Q: What surface does this antibody Fv cover on its target, the DUF6922 domain-containing protein from the Microgenomates group?

Target: MSNQTLPEYVTKYFWGDDLSQLSLENNESYIVQTILNIGDQQAVKWLLSAVDRSSIINRLPQLKLTPQSANFWNIYLS

Starting Fv: VH: EVQLVESGGGLVKPGGSLKLSCAASGFTFSSYSMSWVRQSPEKRLEWVATILDDSSRIYYPDSVKGRFTISRDNAKNTLYLQMSSLRSDDTAIYYCTRLIPRLVTSDYWGQGTILTVSS VL: DIVVTQSPKFMSTSAGDRVSITCKARQDIFDKLNWYQQKPGQSPKLLIYRATKRHTGVPDRFTGSGSGTDFTLTISSVQSEDVADYFCQQFYGMSLTFGAGTKLELK

A: It covers a loop carrying target Trp15, Gly16 and Asp17, helical residues including Glu8, Tyr30 and Thr34, and a second loop with Lys64 and Thr66. Numbering is sequential along each chain. All structures and binding effects are computed, not measured, with a model scoring the interface.

Q: What happens with isoleucine in place of heavy-chain Val104 and aspartate in place of light-chain Gly93?

A: Predicted affinity decreases. In the baseline, the best design so far, Val104 in CDR-H3 packs against target Trp15, while Gly93 in CDR-L3 grazes Lys12, Tyr13, Trp15 and Ile38. The variant has no reliable pose, so crowding by either larger side chain is only an inference.

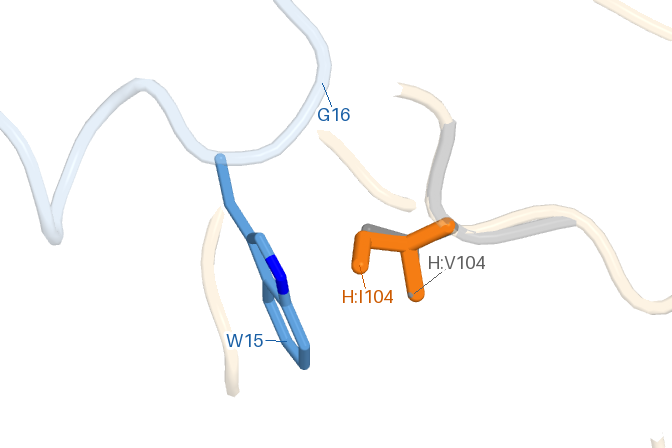
Isoleucine in place of heavy-chain Val104, overlaid on the baseline pose near target Trp15 and Gly16, with the old side chain gray, the new orange and target residues blue. Throughout, dashed lines are the polar contacts of just the one model drawn; the text goes by what most predictions agree on, which may be fewer bonds.

Q: And leucine in place of heavy-chain Thr50, with threonine in place of light-chain Tyr92?

A: This variant is inferior by the score and cannot be placed confidently. Thr50 in CDR-H2 normally rests against target Trp15, and Tyr92 in CDR-L3 both packs against and hydrogen-bonds to target Thr34. Leucine may crowd the tryptophan, or threonine may fall short of the helix.

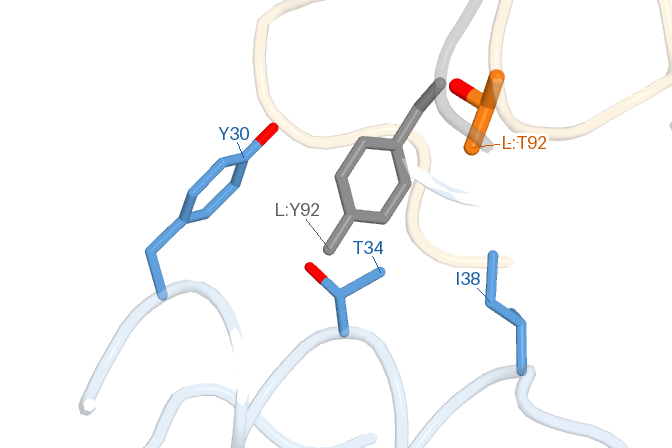
Threonine in place of light-chain Tyr92, with target Tyr30, Thr34 and Ile38.

Q: In light-chain CDR-L1, what about asparagine in place of Asp28 and leucine in place of Lys32?

A: The pair is predicted to impair binding, and the pose becomes uncertain. Asp28 hydrogen-bonds to target Gln33 and lies against Lys64, while Lys32 forms a salt bridge with target Asp17. Leucine cannot supply that charge, a plausible cost.

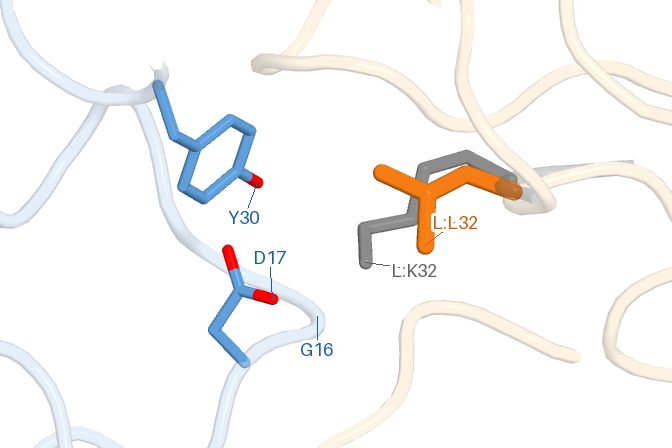
Leucine in place of light-chain Lys32, overlaid on the baseline pose near target Gly16, Asp17 and Tyr30.

Q: How does the light chain fare with tyrosine in place of Asp28 and phenylalanine in place of Tyr92?

A: Predicted affinity increases, making this the baseline. Tyr28 still lies against target Lys64 but lacks the bond to Gln33. Phe92 gives up the hydrogen bond to target Thr34 and packs against both Thr34 and Ile38. Nonpolar contact may outweigh the lost bonds, though neither substitution is isolated.

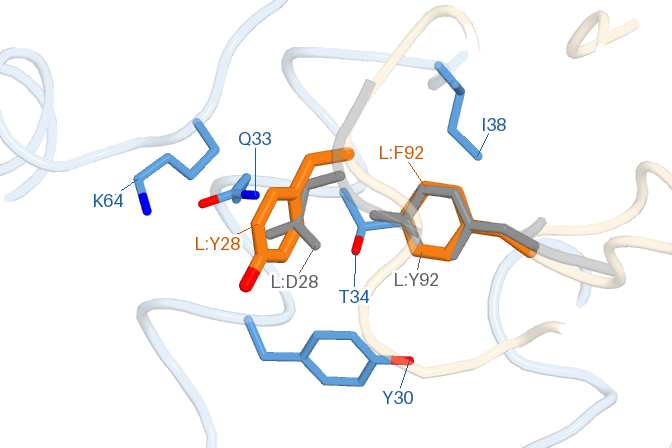
Tyrosine and phenylalanine in place of light-chain Asp28 and Tyr92, with target Tyr30, Gln33, Thr34, Ile38 and Lys64.

Q: Next, phenylalanine in place of heavy-chain Tyr59 and alanine in place of light-chain Phe92?

A: That is computed to be strongly unfavorable, with no dependable pose. Tyr59 in CDR-H2 flanks target Trp15, and phenylalanine keeps its ring. Alanine removes the ring covering target Thr34 and Ile38, which seems the greater disruption.

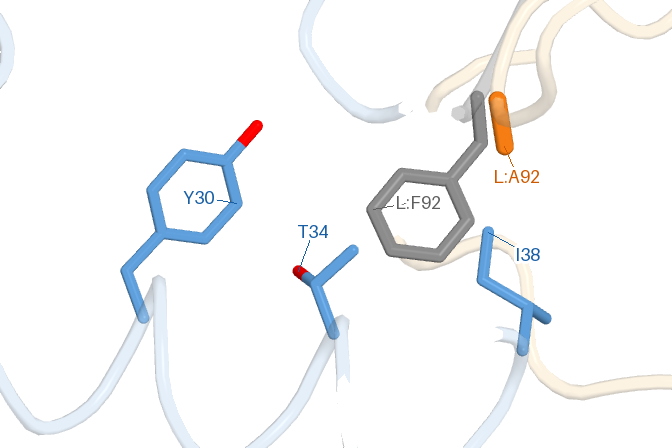
Alanine in place of light-chain Phe92, with target Tyr30, Thr34 and Ile38.

Q: What of glycine in place of Ser55 and alanine in place of Leu103, both heavy-chain?

A: The variant is superior by the score and becomes the baseline. Position 55 in CDR-H2 has no stable target contact either way, and position 103 in CDR-H3 only brushes target Gly16 before and after. Light-chain Phe91 even loses its packing against Gly16, so the contacts do not explain the gain.

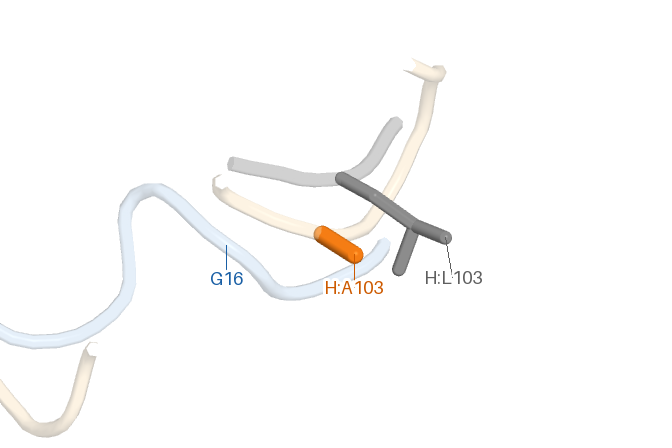
Alanine in place of heavy-chain Leu103, with target Gly16.

Q: Suppose the light chain has arginine in place of Tyr28 and leucine in place of Phe92?

A: Predicted affinity decreases sharply, and no pose is trustworthy. Arginine would put positive charge where Tyr28 meets target Lys64. Leucine is hydrophobic but may cover target Thr34 and Ile38 less well than a flat ring.

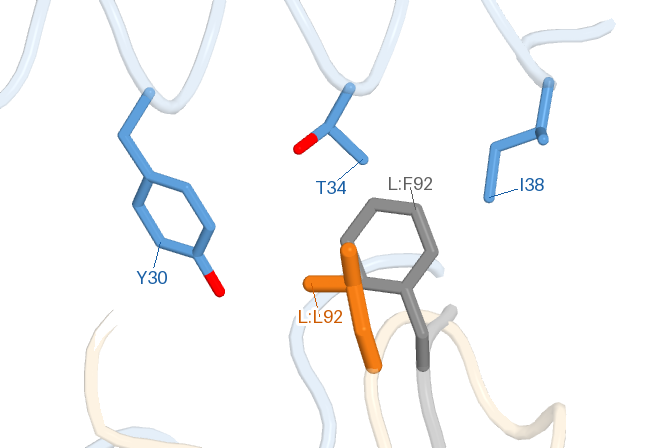
Leucine in place of light-chain Phe92, with target Tyr30, Thr34 and Ile38.

Q: And glutamine in place of heavy-chain Thr50, with aspartate in place of light-chain Gly93?

A: These are predicted to impair binding severely. Both sites adjoin target Trp15: Thr50 packs against it, and in this baseline Gly93's backbone hydrogen-bonds to it. The variant's pose is unresolved, but longer polar groups may not fit there.

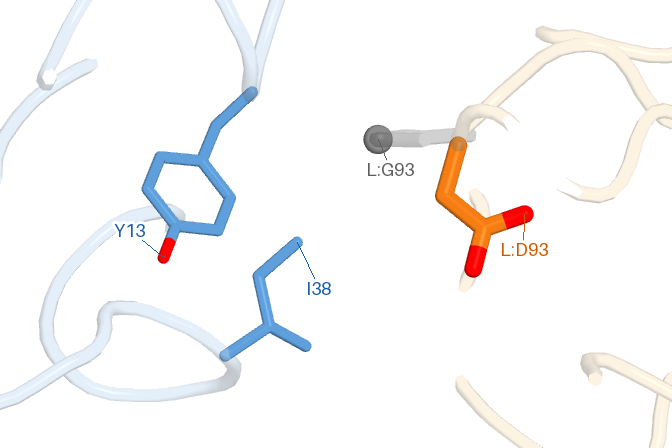
Aspartate in place of light-chain Gly93, with target Tyr13 and Ile38.

Q: What about arginine in place of Tyr28 and tyrosine in place of Gly93, both light-chain?

A: By the score, this is far inferior, and it lacks a credible pose. Arginine again risks repelling target Lys64, while tyrosine needs much more room than the glycine bonded to target Trp15. Either could be responsible.

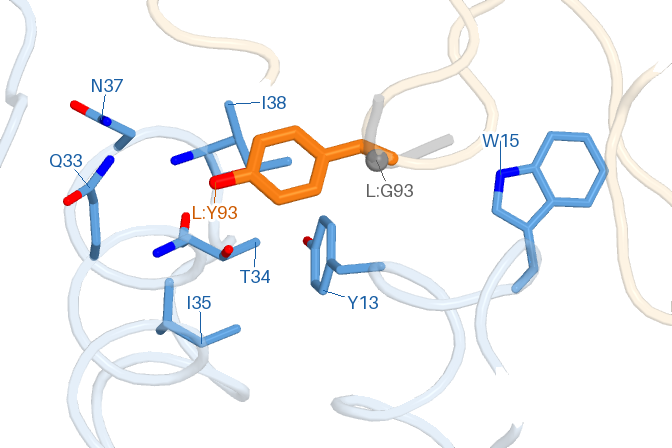
Tyrosine in place of light-chain Gly93, overlaid on the baseline pose near target Tyr13, Trp15, Thr34 and Ile38.

Q: And arginine in place of both heavy-chain Tyr59 and light-chain Gly93?

A: A large decrease in predicted affinity follows, without a settled pose. The variant removes a ring that packs against target Trp15 and the glycine that bonds to it. Aspartate, tyrosine and arginine at position 93 all accompany losses, suggesting a problem of space more than charge.

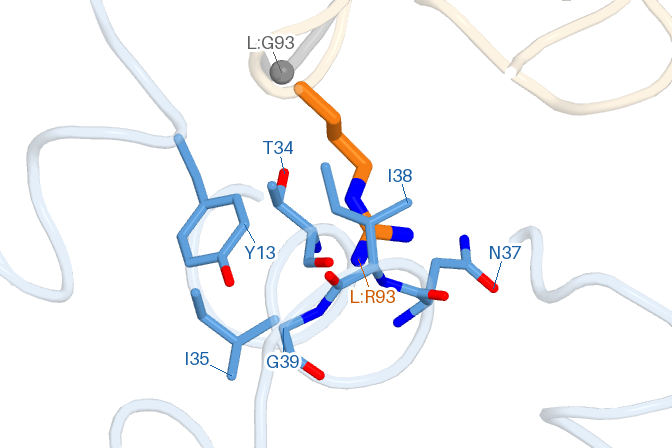
Arginine in place of light-chain Gly93, overlaid on the baseline pose near target Tyr13, Thr34, Asn37 and Ile38.

Q: What comes of glycine in place of Arg50 and tyrosine in place of Phe92, in the light chain?

A: Predicted affinity is essentially unchanged, so the baseline stays. Position 50 in CDR-L2 has no steady contact in either design. Tyr92 regains the hydrogen bond to target Thr34 but loses the packing against Ile38. Light-chain Phe30 and Phe91 pick up target Gln33 and Gly16 respectively, while heavy-chain Arg57 loses its salt bridge to target Glu8. These shifts may cancel.

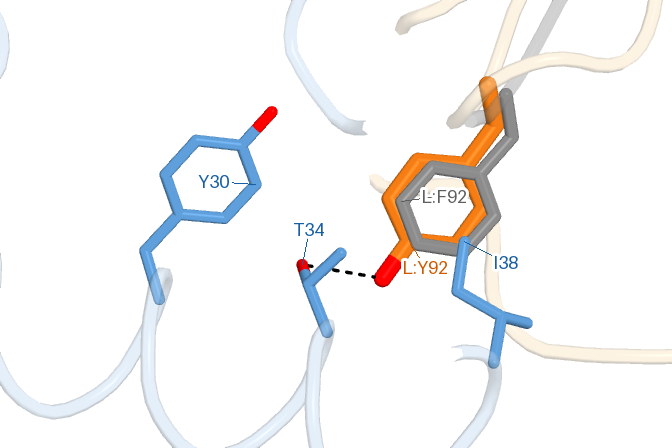
Tyrosine in place of light-chain Phe92, with target Tyr30, Thr34 and Ile38.

Q: What does tryptophan in place of heavy-chain Ser33 do alone?

A: It is computed to be about neutral and is not kept. Neither residue at this CDR-H1 site steadily touches the target. Light-chain Lys32 gains hydrogen bonds to target Tyr30 and the Trp15 backbone, and light-chain Phe91 packs against Trp15. Meanwhile, heavy-chain Thr50 and light-chain Gly93 lose their contacts with Trp15.

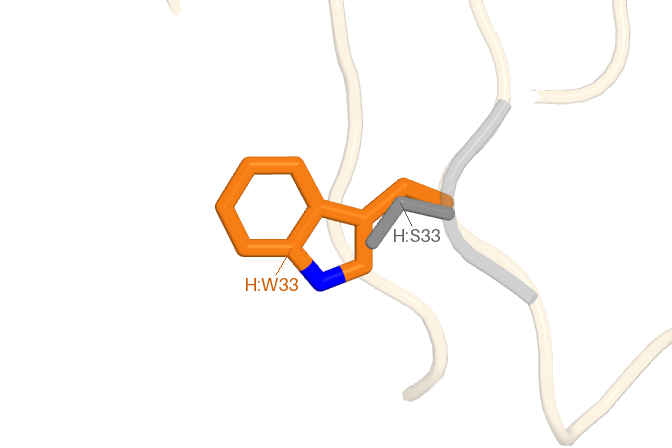
Tryptophan in place of heavy-chain Ser33, with no target residue close enough to draw.

Q: And that same tryptophan with serine in place of Asp53 and lysine in place of Lys32's distant neighbor, heavy-chain Ser56, all three in the heavy chain?

A: Together they are predicted to improve binding and form the new baseline. Trp33 now packs against target Trp15, although positions 53 and 56 in CDR-H2 stay out of steady contact. Light-chain Lys32 gains the same two hydrogen bonds, light-chain Arg50 bonds to the target Gly16 backbone, and the Thr50 and Gly93 contacts again recede. Since tryptophan alone is neutral, its companions may help position it, or their more positive charge may suit the target's acidic residues.

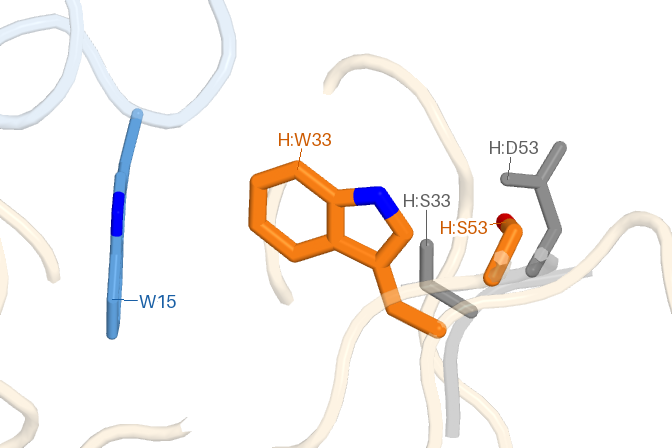
Tryptophan and serine in place of heavy-chain Ser33 and Asp53, with target Trp15.

Q: How about glycine in place of Arg57 and alanine in place of Pro101, both heavy-chain?

A: The combination is computed to be unfavorable. Arg57 in CDR-H2 packs against target Glu8 and forms a salt bridge with it, and glycine does neither. Ala101 in CDR-H3 grazes target Gly16, where proline has no steady contact, and heavy-chain Thr50 returns to Trp15. Losing the charge pair or proline's rigidity could explain the decline.

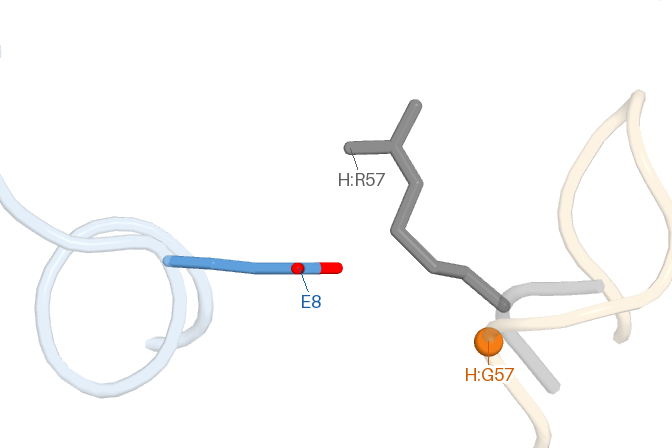
Glycine in place of heavy-chain Arg57, with target Glu8.

Q: What about leucine in place of heavy-chain Thr50, tryptophan in place of heavy-chain Val104 and serine in place of light-chain Gly93?

A: Predicted affinity decreases steeply, and the pose is indeterminate. All three sites border target Trp15: Thr50 brushes it, Val104 packs against it, and Gly93 shows a backbone-to-backbone hydrogen bond in this comparison. Enlarging all three probably overfills the pocket.

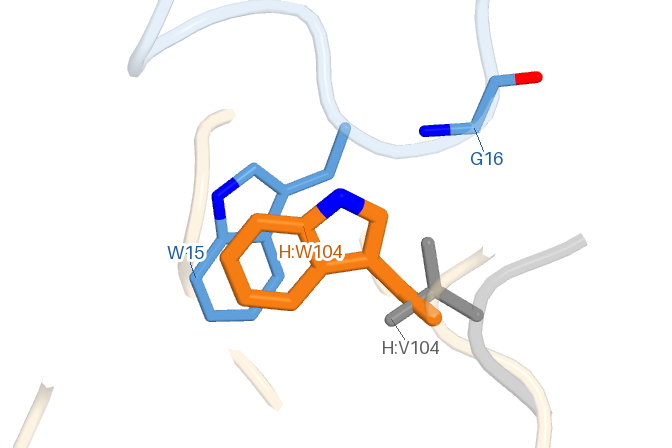
Tryptophan in place of heavy-chain Val104, overlaid on the baseline pose near target Trp15 and Gly16.

Q: And threonine in place of heavy-chain Ala103?

A: This substitution is computed to be favorable and is kept. Alanine brushes target Gly16, whereas threonine has no steady target contact. Light-chain Arg50, however, gains a salt bridge to target Asp17, suggesting an indirect benefit.

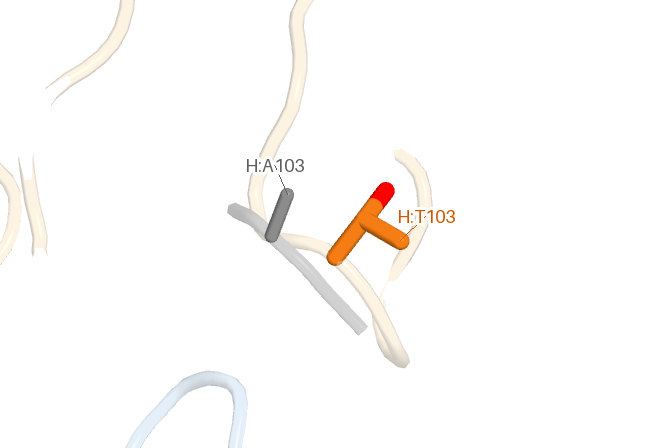
Threonine in place of heavy-chain Ala103, with no target residue close enough to draw.

Q: Which design is best overall?

A: That last variant, which is far superior to the start by the score and has a confidently predicted interface. It carries heavy-chain Trp33, Ser53, Gly55, Lys56 and Thr103, plus light-chain Tyr28 and Phe92.

Final Fv: VH: EVQLVESGGGLVKPGGSLKLSCAASGFTFSSYWMSWVRQSPEKRLEWVATILSDGKRIYYPDSVKGRFTISRDNAKNTLYLQMSSLRSDDTAIYYCTRLIPRTVTSDYWGQGTILTVSS VL: DIVVTQSPKFMSTSAGDRVSITCKARQYIFDKLNWYQQKPGQSPKLLIYRATKRHTGVPDRFTGSGSGTDFTLTISSVQSEDVADYFCQQFFGMSLTFGAGTKLELK

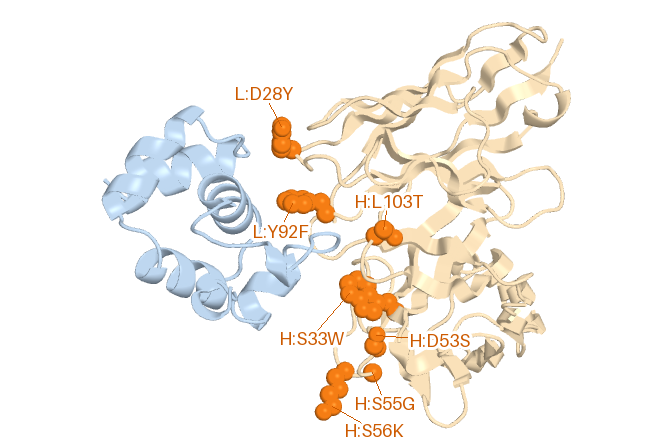
The final complex, with the target pale blue, the binder pale orange and side chains that differ from the start as orange spheres.

Q: What does this target want from a binder?

A: The predictions favor an aromatic and aliphatic pocket around target Trp15, built from heavy-chain Trp33, Tyr59 and Val104 and light-chain Phe91, Met94 and Leu96. They favor positive side chains at light-chain 32 and 50, paired with target Asp17 and hydrogen-bonded to the nearby backbone. Light-chain rings suit the remaining surface: Phe92 on target Thr34 and Ile38, Phe30 on Tyr30 and Gln33, and Tyr28 on Lys64. Heavy-chain Arg57 may be worth keeping, although its contact with target Glu8 is not steady in the final model.

The predictions argue against any side chain at light-chain Gly93, more bulk at heavy-chain 50 or 104, a nonaromatic residue at light-chain 92, and arginine facing target Lys64. Each of these cautions rests on combined substitutions, so the individual costs remain uncertain.